# Editing a nanobody against a pentapeptide repeat protein

Target, a pentapeptide repeat-containing protein from Chroococcidiopsis sp. CCALA 051: MSEAKLSAAILKGTDLKEAILRKSILRAADLTGTDLSGADLSEVDFTGADLTDTKLHGASLSRANLSAVGSFKRVDLSAANLSGANLRGLDLKTANLSGTNLSGANLDEASFTETNMG

Starting nanobody, numbered sequentially rather than by an antibody scheme: QVQLVESGGGLVQAGGSLRLSCAASGSIFRILAMGWYRQAPGKQRELVAVIDQRGDTKYADSVEGRSTISSDNAKNTVYLQLSSLKPEDTAVYYCNALILRRGPIDILEEYWGQGTQVTVSS

Computed backbone of the complex, before any changes:
Amino acid sequence: MSEAKLSAAILKGTDLKEAILRKSILRAADLTGTDLSGADLSEVDFTGADLTDTKLHGASLSRANLSAVGSFKRVDLSAANLSGANLRGLDLKTANLSGTNLSGANLDEASFTETNMG
Amino acid sequence: QVQLVESGGGLVQAGGSLRLSCAASGSIFRILAMGWYRQAPGKQRELVAVIDQRGDTKYADSVEGRSTISSDNAKNTVYLQLSSLKPEDTAVYYCNALILRRGPIDILEEYWGQGTQVTVSS
């Protein structure tokens, strides 16, 4: 298991395709424009993180906590696994959720008025 | 299977009002958003209004102040009230929904109705 401590890390624009970051702490990290396609982000703590324009195509975010993320604008979650993830209250209006597995996810109070389905 | 069935379209005089309805039925676990798009001849389909599970709404600028979207969650139904209708509102109106469909895994899918014609005469 990777349990990296990356709080406040500046990862803007970084290529992290297929990275193994399971159970890592990314609190307040700058992930703007980061490519995390295919990454294992299961059980990651994203509290306060900026995920604007992040690519998460095919990533695993199972049981991740996204409820207190700092920014979630234009995130690509297509084909991602969000099973059991906490998305409560998340602004999903600009997210791409095409083909996303949401089994058991908490979607209470999440916003969908402009959500892109591909 | 999930189906969206629109009703309430028709011919109306300019200045008049119309209420569109769309009911969702089938293998529905949860409706996350419902709304309306329209397409006039020779034009691209455009958003008219959407309401999500929180009751948050978004309206196109062209209908703001003249339209109200609302939902009856017990009936899986969305309504669009259009008033002060203009000939420019003539279009086919399509119901749209983001629905978490019950299955072996729960997948979020987008559904469209077949459309209902609204014609506004001058």
């Amino acid at each position: 298991m990777s349990e990296a401590k990356l709080s406040a890390a500046i990862l803007k624009g970084t290529d992290l395709k297929e990275a193994i970051l399971r159970k890592s702490i990314l609190r307040a990290a700058d992930l703007t424009g980061t490519d995390l396609s295919g990454a294992d982000l299961s059980e990651v703590d994203f509290t306060g993180a900026d995920l604007t324009d992040t690519k998460l195509h095919g990533a695993s975010l199972s049981r991740a906590n996204l409820s207190a993320v700092g920014s979630f604008k234009r995130v690509d979650l297509s084909a991602a696994n969000l099973s059991g993830a906490n998305l409560r209250g998340l602004d999903l209006k600009t997210a791409n959720l095409s083909g996303t597995n949401l089994s058991g996810a908490n979607l209470d109070e999440a916003s969908f008025t402009e959500t892109n389905m591909g | 299977q999930v189906q969206l069935v629109e009703s309430g379209g028709g011919l109306v005089q300019a200045g008049g009002s119309l209420r569109l309805s769309c009911a969702a039925s089938g293998s529905i676990f949860r409706i996350l958003a419902m709304g309306w798009y329209r397409q006039a001849p020779g034009k691209q389909r455009e958003l008219v209004a959407v309401i999500d599970q929180r009751g948050d709404t978004k309206y196109a600028d062209s209908v703001e102040g003249r339209s109200t979207i609302s939902s009856d969650n017990a009936k899986n139904t969305v309504y669009l009230q259009l008033s002060s209708l203009k000939p420019e509102d003539t279009a086919v109106y399509y119901c749209n929904a983001l629905i978490l469909r019950r299955g072996p895994i729960d997948i979020l899918e987008e559904y469209w109705g077949q459309g209902t014609q609204v014609t506004v005469s001058s």

All structures and outcomes here are computed predictions, not measurements.

## Variant 1: Q53K

Binder Q53, in CDR2, hydrogen-bonds to the backbone of target L107 and A110 and rests against F112. With lysine there, the design ranks worse, so the starting sequence remains the incumbent, the best design so far. The variant cannot be placed reliably on the target. A flexible, charged side chain may be a poor substitute for a neutral amide beside an aromatic ring.

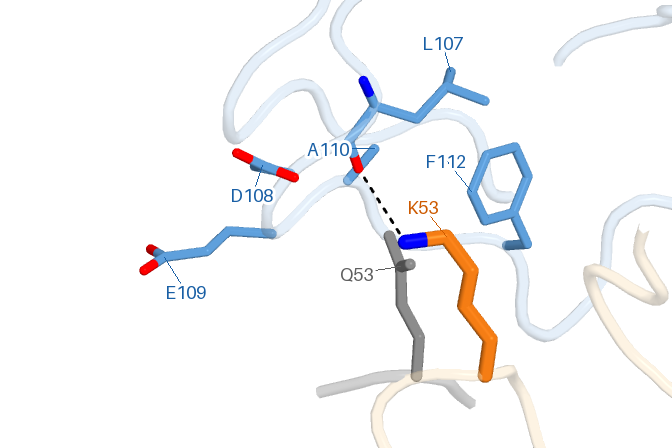
Q53K near target L107, A110 and F112, with the old side chain gray, the new one orange and target residues blue. Here and below, any dashes link polar atoms that lie close in one sampled model; a bond that most other predictions lack is treated as absent in the text.

## Variant 2: A33R and I105Q

Binder A33 in CDR1 only grazes target F112, and binder I105 in CDR3 has marginal contact with target N101 and S103. The modelled interaction gets stronger, and both edits are carried forward.

R33 lies against target F112 and T113 and hydrogen-bonds to the backbone of F112, T113 and T115, while Q105 settles against target N101. Arginine plausibly helps by reaching backbone oxygens that alanine cannot, though neither edit is tested alone.

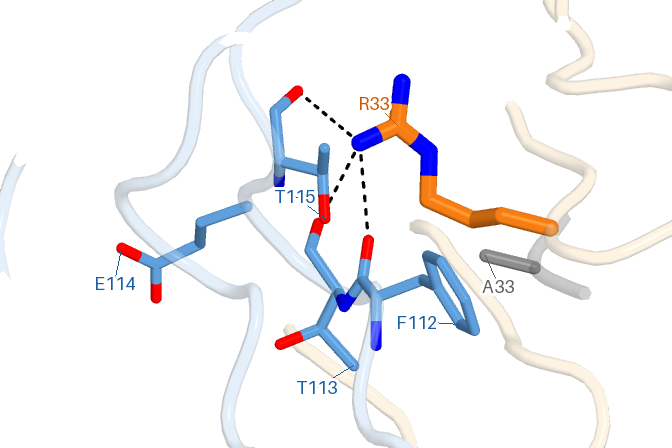
A33R beside target F112, T113, E114 and T115.

## Variant 3: K58E and I107T

Binder K58 in CDR2 forms a salt bridge with target E114, and binder I107 in CDR3 contacts target G99 and N101. The pair is predicted to weaken binding greatly and is dropped. No dependable pose emerges. Glutamate would face a like charge, and threonine offers less nonpolar surface than isoleucine, so either could be responsible.

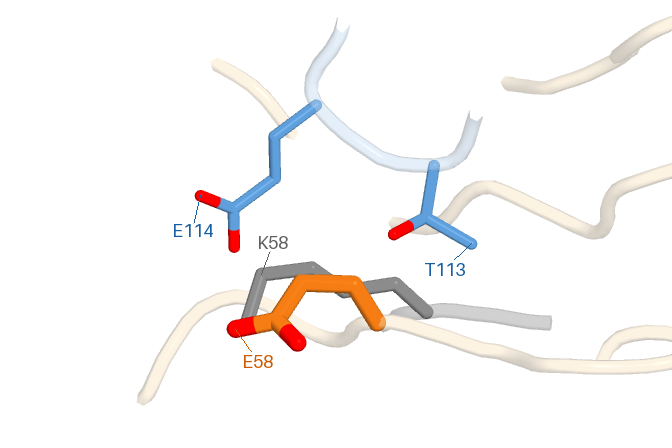
K58E with target T113 and E114.

## Variant 4: Q105H and D106K

In CDR3, binder Q105 touches target N101, while binder D106 pairs backbone to backbone with target L102 and hydrogen-bonds to S103 through its main chain. This variant ranks far worse than the incumbent, and its position on the target is uncertain. Lysine could in principle make the same main-chain bonds, so the charge reversal or the neighboring histidine ring may instead unsettle the loop.

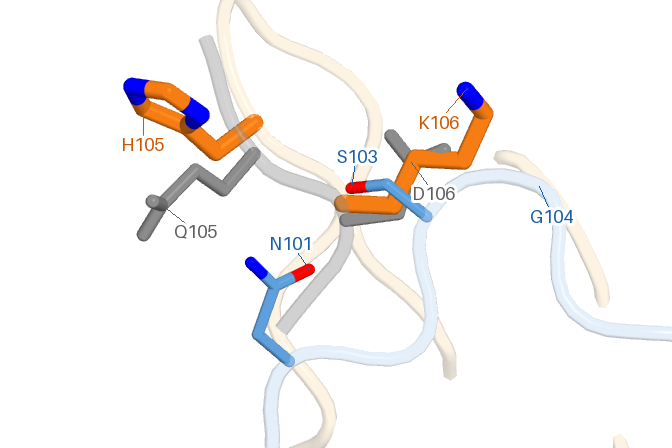
Q105H and D106K, overlaid on the incumbent's pose, near target N101, S103 and G104.

## Variant 5: L32V and D52G

Binder L32 in CDR1 lies against target L107 and F112. Binder D52 in CDR2 contacts target F112 and T113 and hydrogen-bonds to the F112 backbone. Shrinking both is expected to reduce affinity sharply, and the incumbent stays. The model finds no convincing placement, perhaps because the edits together strip away nonpolar cover and a hydrogen bond around target F112.

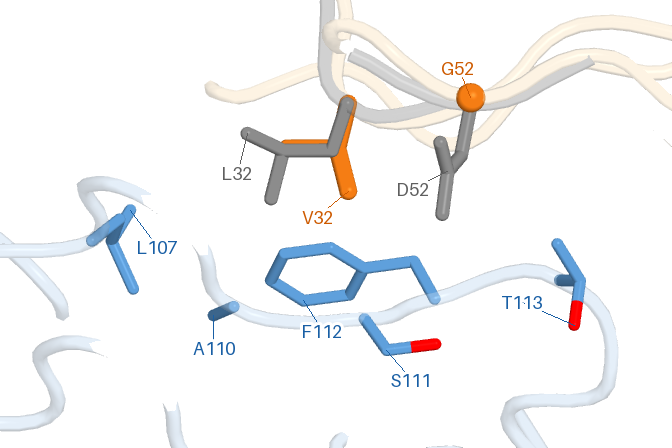
L32V and D52G, overlaid on the incumbent's pose, with target L107 and A110 through T113.

## Variant 6: I107M and L108W

Binder I107 touches target G99 and N101. Its CDR3 neighbor L108 sits among target L97, L102 and M117 and makes a main-chain hydrogen bond with T100. The modelled interaction becomes much weaker, and neither edit is kept. With no trustworthy pose, the cause is conjecture: tryptophan may be too bulky for this hydrophobic patch, and methionine may fit less well than branched isoleucine.

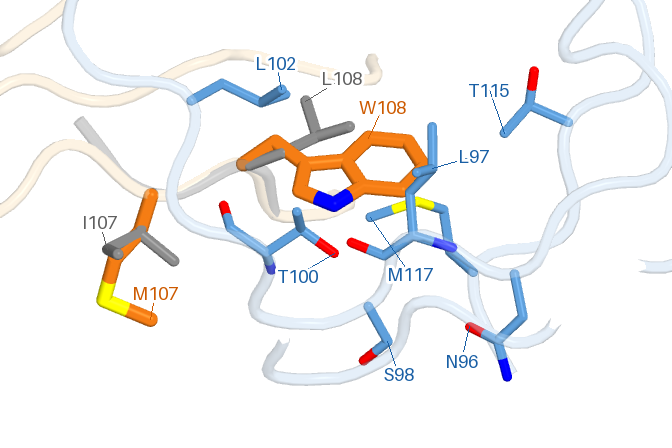
I107M and L108W, overlaid on the incumbent's pose, near target L97, T100, L102 and M117.

## Variant 7: D106E

Binder D106 hydrogen-bonds through its main chain to target L102 and S103 and also leans on S103. Lengthening it by one methylene is predicted to strengthen binding, making this variant the incumbent.

E106 keeps the same charge and the same contacts, while the salt bridge from binder K58 to target E114 disappears. The contacts do not explain the gain.

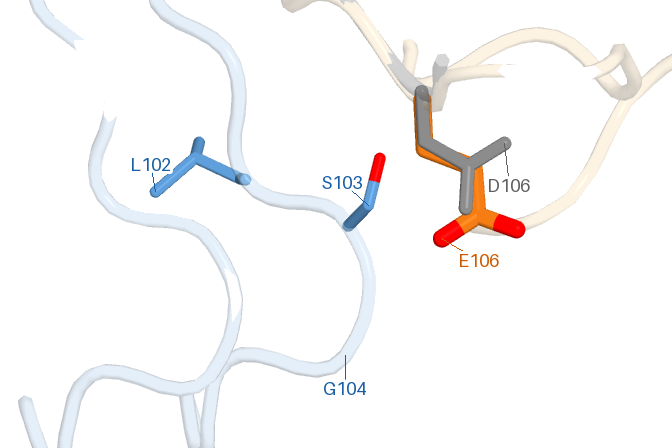
D106E alongside target L102, S103 and G104.

## Variant 8: R30K and L98V

Binder R30 in CDR1 touches target L107 and forms a salt bridge with D108. Binder L98 in CDR3 rests on target T115 and M117. Together the edits rank far worse and are discarded, with no reliable pose to inspect. Each preserves chemical class but shortens the side chain, so lost reach at either site is a possible cause.

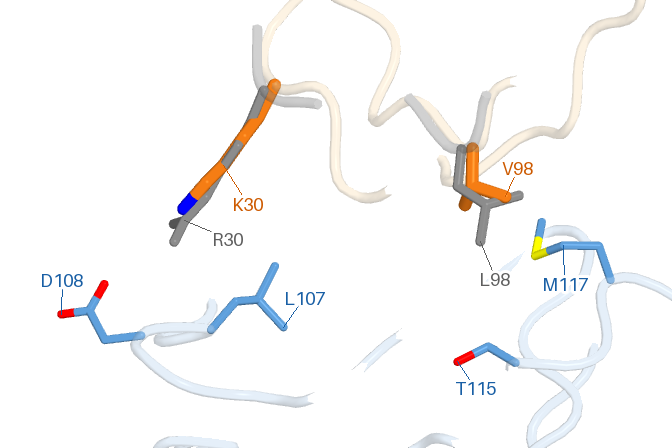
R30K and L98V with target L107, D108, T115 and M117.

## Variant 9: R33G and I107Y

Binder R33 contacts target F112 and T113 and hydrogen-bonds to the backbone of T113 and T115. Binder I107 lies along target G99, T100 and N101. A large loss of affinity is expected, so the incumbent holds. The binding geometry is unresolved. Glycine cannot supply any of arginine's side-chain contacts, and tyrosine may crowd the target loop, but their effects cannot be separated.

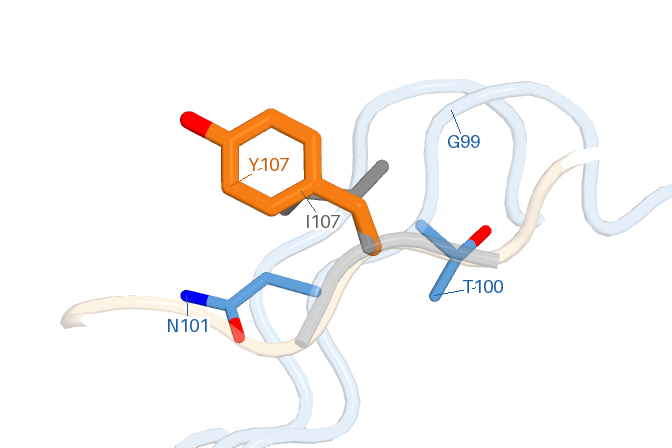
I107Y, overlaid on the incumbent's pose, beside target G99, T100 and N101.

## Variant 10: L108Q and E109K

Binder L108 occupies the patch formed by target L97, L102 and M117, whereas binder E109, also in CDR3, only brushes M117. The modelled interaction gets far weaker, and the pair is set aside. The variant has no well-defined placement. A polar amide on a hydrophobic patch is a likely cost, although the adjacent charge reversal may contribute.

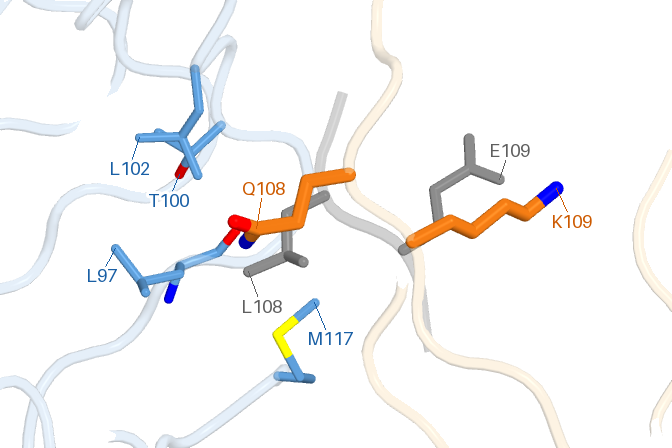
L108Q and E109K, overlaid on the incumbent's pose, near target L97, T100, L102 and M117.

## Variant 11: R54Y

Binder R54 in CDR2 runs along target E109, A110 and S111 and hydrogen-bonds to the E109 backbone. Tyrosine here ranks far worse and is not retained.

Y54 hydrogen-bonds to the backbone of target L107 and E109 but loses arginine's close packing. The salt bridge from binder R30 to target D108 also goes, as do the contacts of binder D52 with target F112. The rigid ring appears to disturb its neighbors at a cost that an extra hydrogen bond cannot repay.

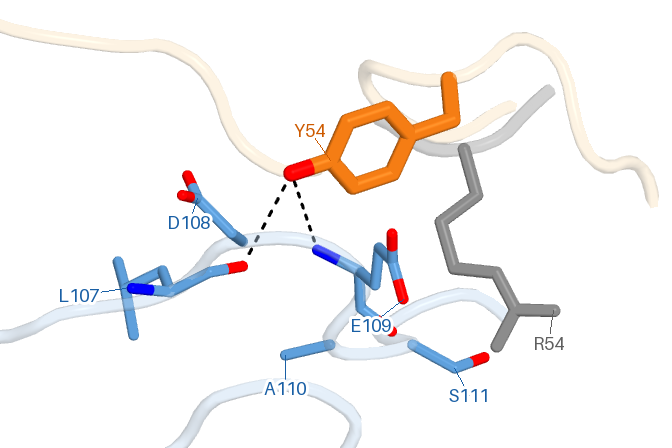
R54Y with the target stretch from L107 to S111.

## Variant 12: D56N and I107R

Binder D56 in CDR2 is just within reach of target T113, and binder I107 covers target G99, T100 and N101. These edits are predicted to weaken binding substantially, leaving the incumbent in place.

N56 only skims target S111 and T113. R107 still touches target T100 and N101 but trades packing against G99 for a hydrogen bond to its backbone. Losing isoleucine's compact fit may be the problem, though the charge removed at binder position 56 could also matter.

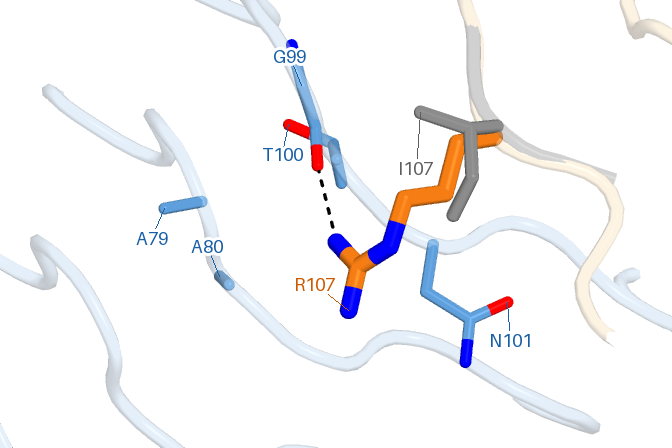
I107R near target A79, A80, G99, T100 and N101.

## Variant 13: D52I

Binder D52 hydrogen-bonds to the backbone of target F112 and contacts F112 and T113. With isoleucine, the modelled interaction is much weaker, so aspartate stays. No credible pose is found. Isoleucine's side chain cannot hydrogen-bond, which suggests that this site needs a small polar group despite the nearby phenylalanine.

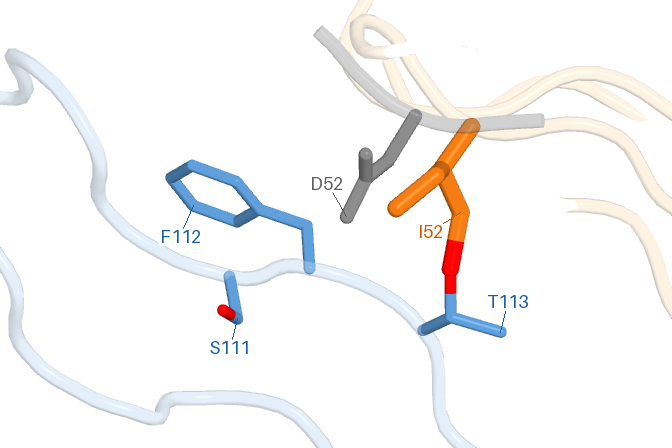
D52I next to target S111, F112 and T113.

## Variant 14: I107L

Binder I107 spans target G99, T100 and N101. Its isomer leucine is expected to reduce affinity and is not adopted.

L107 of the binder touches only target N101. Elsewhere, binder K58 regains its salt bridge with target E114, and binder R54 exchanges its bond to the target E109 backbone for one to S111. Since size and hydrophobicity hardly change, isoleucine's branching pattern is probably what suits this loop.

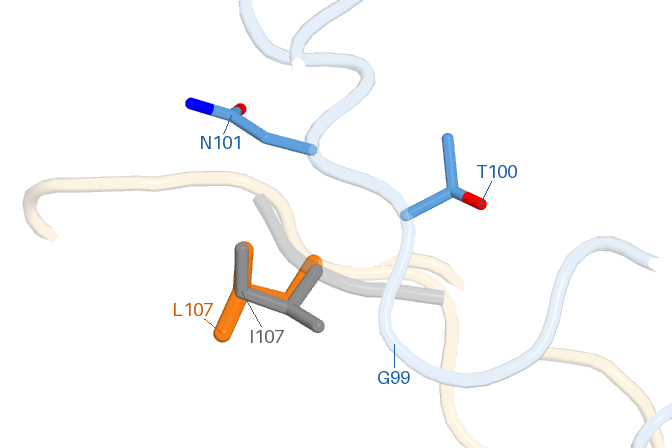
I107L against target G99, T100 and N101.

## Variant 15: V50T and Q53H

In CDR2, binder V50 rests on target T113, and binder Q53 touches target F112 while hydrogen-bonding to the backbone of L107 and A110. The variant ranks better and becomes the incumbent.

T50 keeps its contact with target T113 and adds a hydrogen bond to that residue's backbone. H53 retains the contacts with target A110 and F112 but loses the bond to L107. Binder R54 now hydrogen-bonds to target S111 and to the backbone of A110 instead of E109. Binder R30 loses its salt bridge with target D108, and binder R33 its bond to target T113.

Threonine plausibly helps by adding a hydroxyl within valine's shape, and histidine's ring may suit target F112. The credit belongs to the pair.

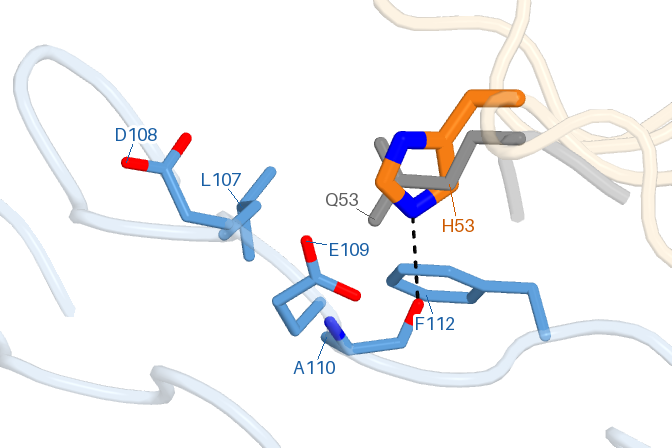
Q53H with target L107 through A110 and F112.

## Variant 16: T57S and L108E

Binder T57 in CDR2 makes only glancing contact with target T113. Binder L108 nestles among target L97, L102 and M117, with main-chain bonds to G99 and T100. Predicted binding weakens greatly, and both edits are dropped. The variant cannot be positioned with confidence. Burying a carboxylate in a hydrophobic patch is the likelier cause, although it is not isolated from T57S.

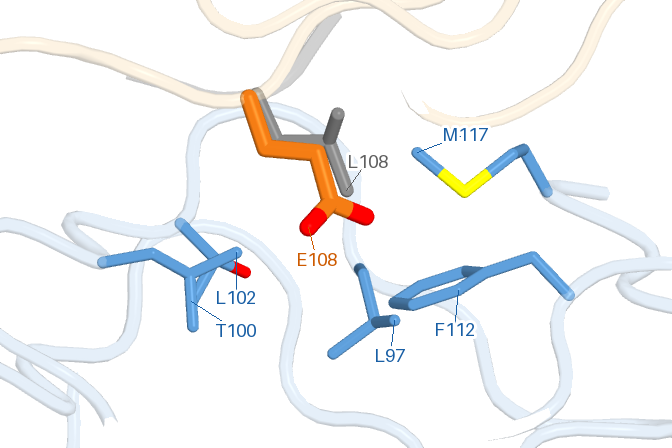
L108E, overlaid on the incumbent's pose, among target L97, T100, L102, F112 and M117.

## The resulting design

The best design overall is variant 15, which carries A33R, V50T, Q53H, I105Q and D106E. It ranks far better than the start, and its interface is predicted with moderate confidence.

Final sequence: QVQLVESGGGLVQAGGSLRLSCAASGSIFRILRMGWYRQAPGKQRELVATIDHRGDTKYADSVEGRSTISSDNAKNTVYLQLSSLKPEDTAVYYCNALILRRGPQEILEEYWGQGTQVTVSS

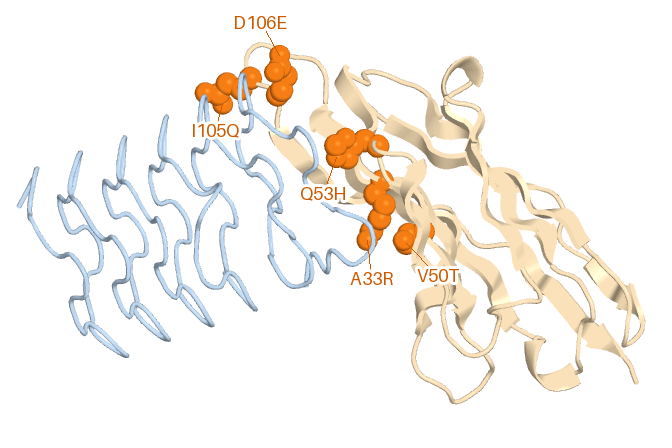
The whole final complex, with the target pale blue, the binder pale orange and side chains that differ from the start as orange spheres.

## What this target wants from a binder

Around target L97, L102, T115 and M117, the predictions favor aliphatic side chains, supplied by binder L98, L100 and L108. Every variant replacing binder L108 ranks far worse, though always with a second edit. Next door, binder position 107 prefers isoleucine even to leucine against target G99 to N101. Binder Q105 meets target N101, and position 106, whose main chain bonds to target L102 and S103, does better with glutamate than aspartate.

Along target A110 to T115, the predictions favor side chains that combine packing with hydrogen bonds to the backbone: binder R33, T50, D52, H53 and R54, with binder L32 covering target L107 and F112. The salt bridges to target D108 and E114 seem less important, since each disappears in a variant that ranks better.

The single edits to avoid are lysine at binder position 53, isoleucine at 52, tyrosine at 54 and leucine at 107. The paired edits also caution, less directly, against bulky or polar residues at binder position 108, shortened side chains at 30, 32, 33 and 98, and charge reversals at 58, 106 and 109.